The target is the Smr domain-containing protein from Pentapetalae.

Target sequence: MTANMHSDLREEARDHARLRNAYFEQARQAYLIGNKALAKELSAKGQLHNMHMKAAHGKAQESIYRQRNPVTSGHEKMIDLHGLHVSEAIHVLKHELSVLRSTARAAEQRLQVYICVGTGHHTRGSRTLARLPIAVQRYLLEEEGLDFTEPQPGLLRVVIY

Starting binder: DESEFYRLFQIIKSIFEKTFEFLFNKGLLDDKTFEIFYNILMALNAIEDEYYEEEEEEEDDER

Predicted structure:
């Protein structure tokens, strides 16, 4: 089932992180006994696994985002951020708004953009109540200078020129 | 905000990694300084791992 693909990628990333740590510890030991050439070789292996760990996490995040935000065409756009970590959601939102501003200016038309932030009903801790909706609203007002409306709970609407 | 903090963290970690590698390759680290840099690298990696664990928690519904 496609829902398991990002979980497999997250596990692959954790396996690489474990290997990274093991190689870095071996590099530390090699350095302490004076074998600096071996320490350099083992450190390079640790860095390689760190790179693979980051790539696997990136693929998982991209898979989740694309599953929730299929490519569409039209005069109204949807950005679905619900369930994303706040830092990732704001990063994606900043990028998408920059692209949409360029599109609106090139077309000399206003674009209506709907941003799904959810209501904060995830099952884990205090984060489920308000972190993402509040962070997105604050970002829109403070960093982008965009007023928004909330036509229904968990859904924000902005207009971009 | 939180998204800009993580991006800044990645930039700082990259600069640190390149600096550490440069000093190591030039033989400019004594053993004590090497251990300090190594411990910093491991702390930065652990911080990064925690960010990825937070993403995973936010992706899952608990049943």
């Amino acid at each position: 089932m496609t829902a398991n693909m990002h979980s497999d990628l997250r596990e692959e990333a954790r396996d690489h992180a474990r290997l990274r740590n093991a190689y870095f510890e071996q590099a530390r030991q090699a350095y302490l006994i004076g074998n600096k050439a071996l320490a350099k070789e083992l450190s390079a292996k640790g860095q390689l696994h760190n790179m693979h760990m980051k790539a696997a996490h990136g693929k998982a995040q991209e898979s989740i985002y694309r599953q929730r935000n299929p490519v569409t065409s039209g005069h109204e756009k949807m950005i679905d951020l619900h369930g994303l970590h706040v830092s990732e959601a704001i990063h994606v939102l900043k990028h998408e708004l920059s692209v949409l501003r360029s599109t609106a200016r090139a077309a000399e038309q206003r674009l209506q953009v709907y941003i799904c932030v959810g209501t904060g009903h995830h099952t884990r801790g205090s984060r489920t109540l308000a972190r993402l909706p509040i962070a997105v609203q604050r970002y829109l007002l403070e960093e982008e200078g965009l007023d928004f409306t909330e036509p229904q709970p968990g859904l924000l609407r902005v207009v971009i020129y | 905000d939180e998204s800009e903090f993580y991006r800044l963290f990645q930039i700082i970690k990259s600069i640190f990694e390149k600096t550490f590698e440069f000093l190591f390759n030039k033989g400019l680290l004594d053993d004590k300084t090497f251990e300090i840099f190594y411990n910093i690298l491991m702390a930065l990696n652990a911080i990064e791992d925690e960010y990825y664990e937070e993403e995973e928690e936010e992706e899952d519904d608990e049943r």

All structures and binding effects here were computed rather than measured, and may be mistaken.

## Variant 1: Y6F, E55R, E57D

Binder Tyr6 grazed target Ser87, while Glu55 and Glu57 formed salt bridges with target Arg10 and Arg127, respectively. Predicted affinity held level. Arg55 faced Arg10 with the same charge and Asp57 had no lasting partner, suggesting that these two bridges contributed little.

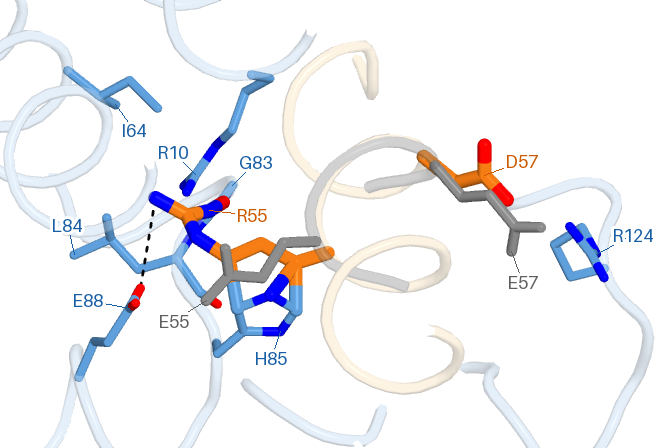
E55R and E57D near target Arg10, His85 and Arg124, with old side chains gray, new ones orange and target residues blue. In every panel, a dashed line is a polar contact in that particular model; the description keeps to bonds found in a majority of the models.

## Variant 2: L41T, D49V

In the binder's second helix, Leu41 lay against target Phe24 and Asp49 paired with target Arg20. The calculation showed no clear preference. Thr41 kept its contact, Val49 only brushed target Arg20 and Asn21, and the binder shifted, perhaps compensating for the lost bridge.

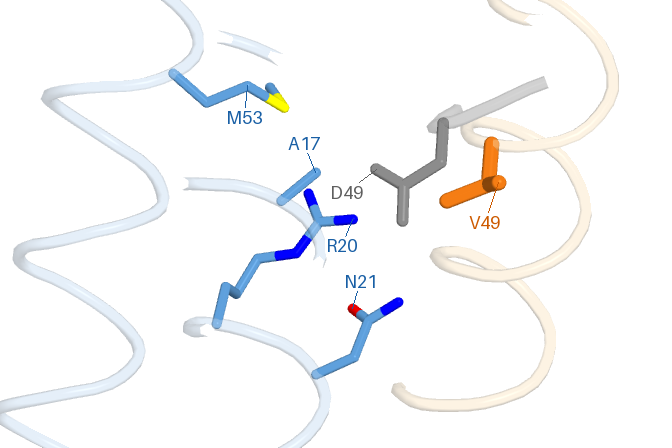
D49V beside target Arg20 and Asn21.

## Variant 3: Y6Q, E55Y

Binder Tyr6 skimmed target Ser87; Glu55 lay between target Arg10, His85 and the similarly charged Glu88. Predicted affinity was essentially unchanged. Gln6 settled against Ser87, and Tyr55 covered target Leu84, His85, Val86 and Arg131, but the added packing brought no evident advantage.

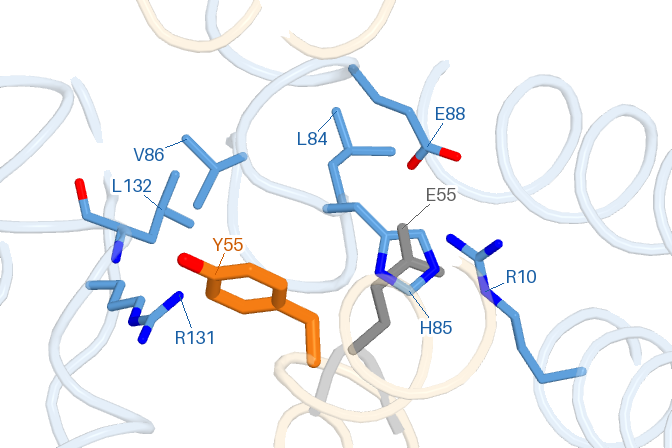
E55Y among target Leu84, His85, Val86 and Arg131.

## Variant 4: F24I, N45D

Binder Phe24, in the first helix, nestled among target Tyr31, Lys36, Ala39 and Lys40, and Asn45 leaned on target Arg20. Predicted affinity fell, and the binder could no longer be placed reliably. Smaller, branched isoleucine may have filled the aromatic ring's site poorly, though N45D could also have been responsible.

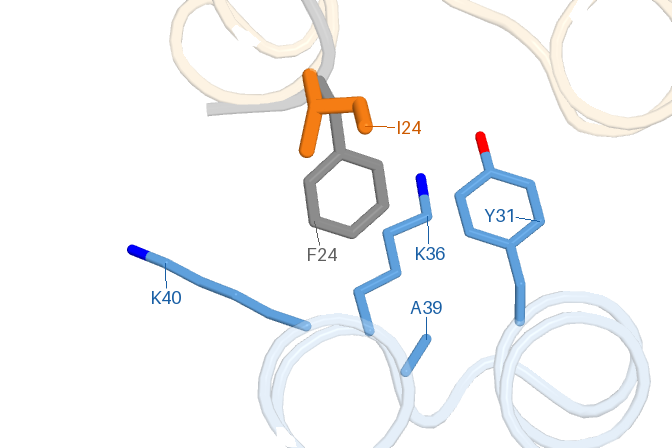
F24I, overlaid on the earlier design's pose, with target Tyr31, Lys36, Ala39 and Lys40.

## Variant 5: D1P

The binder's first residue, Asp1, made glancing contact with target Arg138. Proline there left predicted affinity about where it was. The pose moved, yet Pro1 remained just as peripheral, so the acid appeared dispensable.

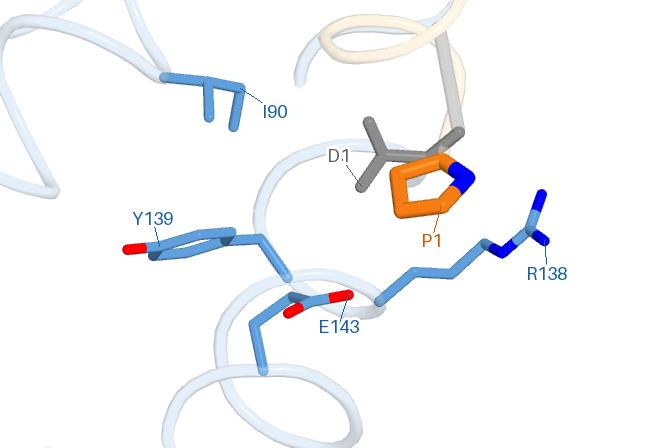
D1P near target Arg138 and Glu143.

## Variant 6: R7K, K13H

In the binder's first helix, Arg7 had no regular partner and Lys13 only just reached target Asn50. The variant was neither favored nor disfavored by the calculation. Neither replacement engaged the target, and binder Gln10 lost its hydrogen bond to target Lys54 without apparent cost.

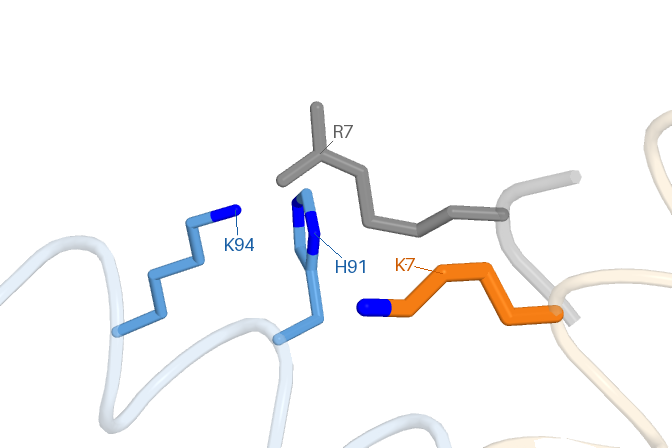
R7K near target His91 and Lys94.

## Variant 7: S3T

Binder Ser3 rested against target Ser87 and Ile90. Adding a methyl group made little difference to predicted affinity. Thr3 kept only the Ile90 contact. Farther away, binder Asp31 replaced the backbone of Leu29 as hydrogen-bond partner to target Tyr31, one of several exchanges that may have balanced out.

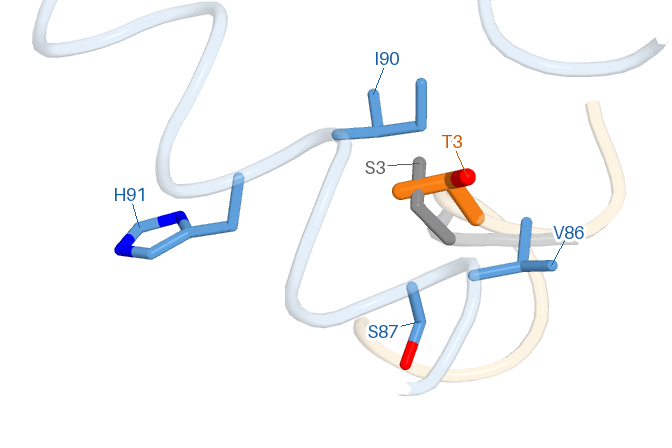
S3T beside target Ser87 and Ile90.

## Variant 8: D1S, Y6L

Binder Asp1 and Tyr6 lightly touched target Arg138 and Ser87, respectively. This pair scarcely moved predicted affinity. Ser1 was free of the target and Leu6 brushed target His85. Position 6 had now tolerated aromatic, polar and aliphatic replacements, as expected at an interface edge.

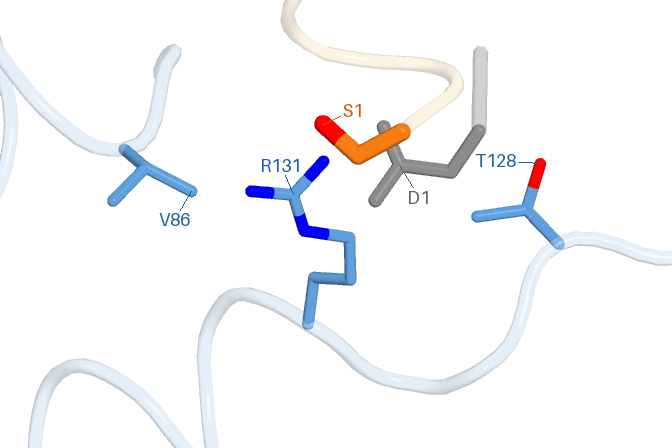
D1S near target Val86 and Arg131, with the old binder overlaid on the new pose.

## Variant 9: F34Y

Binder Phe34, early in the second helix, lay against target Arg28 and Tyr31. Predicted affinity rose, and this variant became the incumbent. Tyr34 kept both partners, and binder Met42 gained contact with target Asn21. A ring with a polar tip may suit these partly polar neighbors, but no new hydrogen bond from Tyr34 explained the gain.

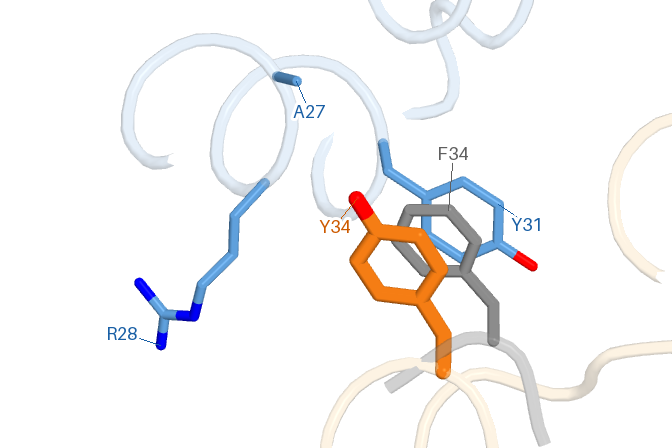
F34Y against target Ala27, Arg28 and Tyr31.

## Variant 10: R7S

Binder Arg7 still lacked a consistent partner. With serine in its place, the calculation found little to separate variant from incumbent. Ser7 was equally unengaged, suggesting that length and charge mattered little here.

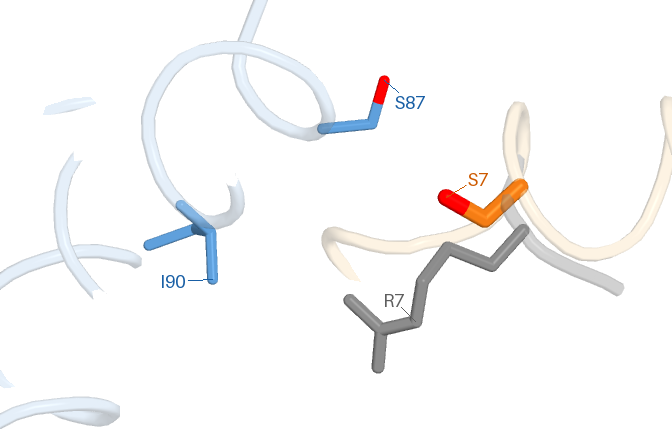
R7S near target Ser87 and Ile90.

## Variant 11: E35D, E62R

Binder Glu35 bridged to target Arg28 and touched Leu32; in the tail, Glu62 bridged to target Arg68 and hydrogen-bonded to His82. Predicted affinity stayed comparable. The shorter Asp35 preserved its bridge, while Arg62 brought positive charge near Arg68. The tail may have been flexible enough to absorb that mismatch.

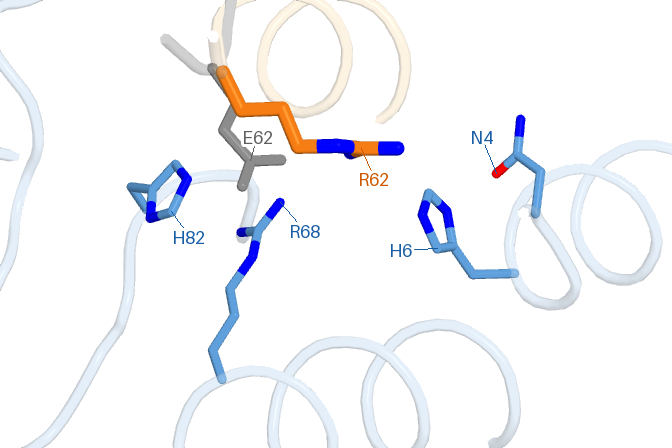
E62R near target Arg68 and His82.

## Variant 12: D1S, L29A, R63E

Binder Asp1 sat near the likewise acidic target Glu143, the backbone of loop residue Leu29 hydrogen-bonded to target Tyr31, and Arg63 touched target His121. The combination was disfavored by the calculation. None of the replacements held a contact, and binder Phe24 lost touch with target Lys36. D1S had been tolerated in variant 8, pointing toward the other changes. Leu29 may have supported the loop beside Phe24, but R63E was never tested separately.

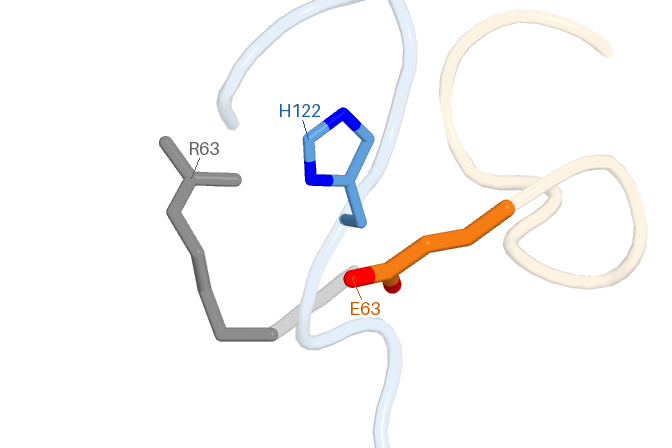
R63E near target His122, with the old binder overlaid on the new pose.

## Variant 13: E2Q

Binder Glu2 formed a salt bridge with target Arg131. Removing its charge had no clear effect on predicted affinity. Gln2 still lay along Arg131, so the bridge itself seemed to add little.

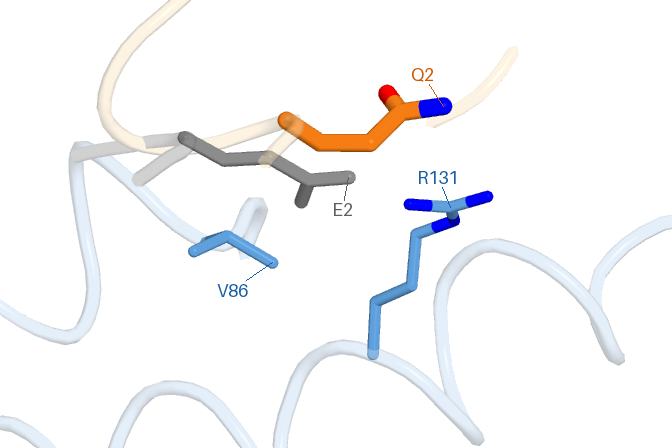
E2Q beside target Val86 and Arg131.

## Variant 14: E21D, E54R

Binder Glu21 had no persistent contact, and Glu54 paired with target Arg131. The calculation favored this variant, making it the incumbent. Asp21 hydrogen-bonded to target Gln47, while Arg54 lay against Arg131 despite their shared charge. Binder Glu48 also gained a bridge to target Arg20, and Asp49 a hydrogen bond to target Asn21. These polar contacts may have outweighed the repulsion, though neither change could be credited alone.

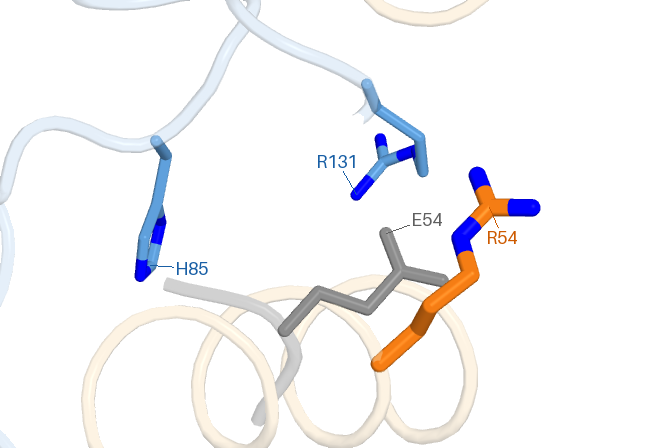
E54R beside target His85 and Arg131.

## Variant 15: D60E

Asp60, in the binder's tail, made no sustained contact with the target. Predicted affinity remained much the same. Glu60 found no partner either, as might be expected from lengthening an exposed acid.

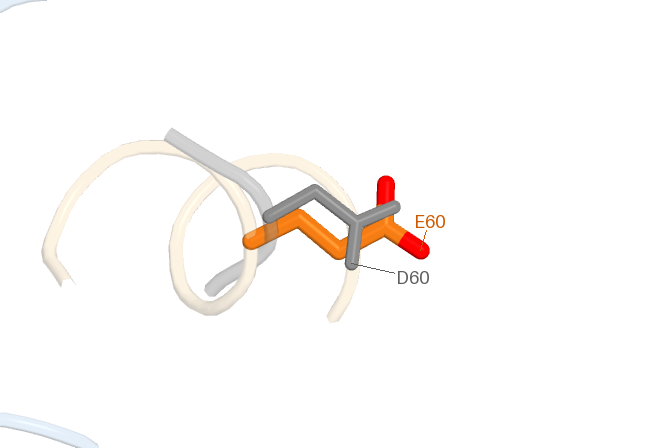
D60E, with no target residue near enough to be drawn.

## Variant 16: G27D, Y38H, D61R

Binder Gly27, in the loop between the helices, had no fixed partner. Tyr38 lay across target Phe24, Glu25 and Arg28, and Asp61 touched target His121. Together the changes raised predicted affinity and were carried into a new incumbent.

Asp27 formed a salt bridge with target Lys40, which also hydrogen-bonded to the backbone of binder Asn25. His38 stayed against target Phe24 and Arg28 and hydrogen-bonded to Glu25, while Arg61 was unengaged. A firmer hold on Lys40 was a plausible cause, but no change was isolated.

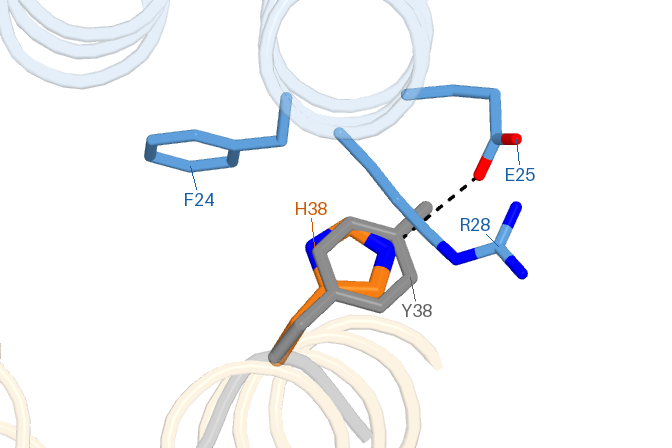
Y38H against target Phe24, Glu25 and Arg28.

## Variant 17: F24W, D49K, E56Y

Binder Phe24 sat among target Tyr31, Ala39, Lys40 and Ser43. Asp49 engaged target Arg20 and Asn21, and Glu56 bridged to target Arg14. Against the incumbent, predicted affinity fell.

Trp24 kept the same neighbors, but binder Asp27 lost its bridge to Lys40. Lys49 made no lasting contact, and Tyr56 traded its bridge for packing and a hydrogen bond to the backbone of target Arg10. The bulkier tryptophan may have disturbed the nearby loop. Valine had been tolerated at position 49, so any harm there more likely came from positive charge near Arg20 than from losing the acid.

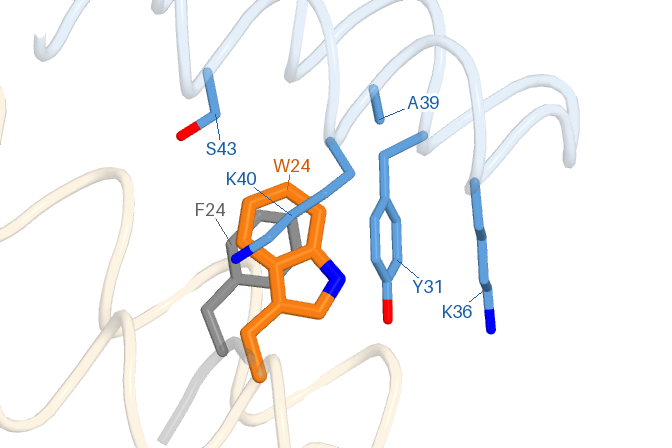
F24W among target Tyr31, Lys36, Ala39, Lys40 and Ser43.

## The resulting design

Variant 16 was best overall, combining E21D, G27D, F34Y, Y38H, E54R and D61R. The calculation strongly favored it over the start and modelled its interface with confidence, although the hydrogen bond from binder Asp21 to target Gln47 did not persist.

Final binder: DESEFYRLFQIIKSIFEKTFDFLFNKDLLDDKTYEIFHNILMALNAIEDEYYEREEEEEDRER

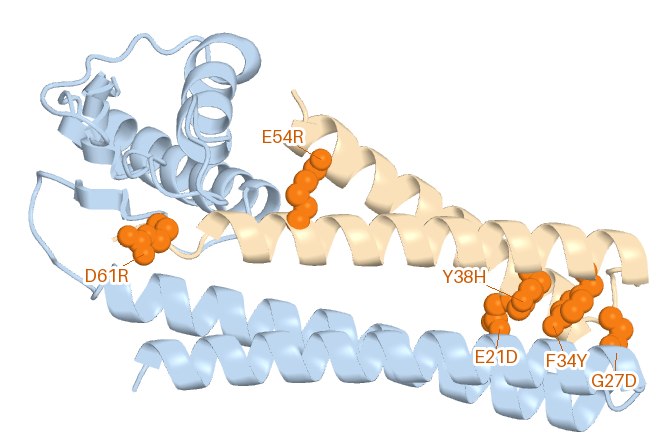
The final complex, with the target pale blue, the binder pale orange and side chains differing from the start as orange spheres.

## What the predictions favored

The predictions favored ring side chains along the target's helices: binder Phe24 beside target Tyr31, Ala39 and Lys40, Tyr34 against target Arg28 and Tyr31, and histidine or tyrosine at position 38 against target Phe24. Binder Leu41 and Met42 added nonpolar packing on that same phenylalanine, and Tyr52 covered target Met53, His57 and His85. Only F34Y was shown to raise predicted affinity by itself.

Around this core, the favored design set acids against basic target residues: binder Asp27 with Lys40, Glu35 with Arg28, Glu48 and Asp49 with Arg20, and Glu56 with Arg14. Several salt bridges proved expendable, and changes at binder positions 1, 2, 3, 6, 7, 60 and 62 offered little.

The calculations argued for caution over resizing binder Phe24, trimming Leu29 or placing lysine opposite target Arg20. Each appeared only in disfavored combinations, so their individual costs remained uncertain.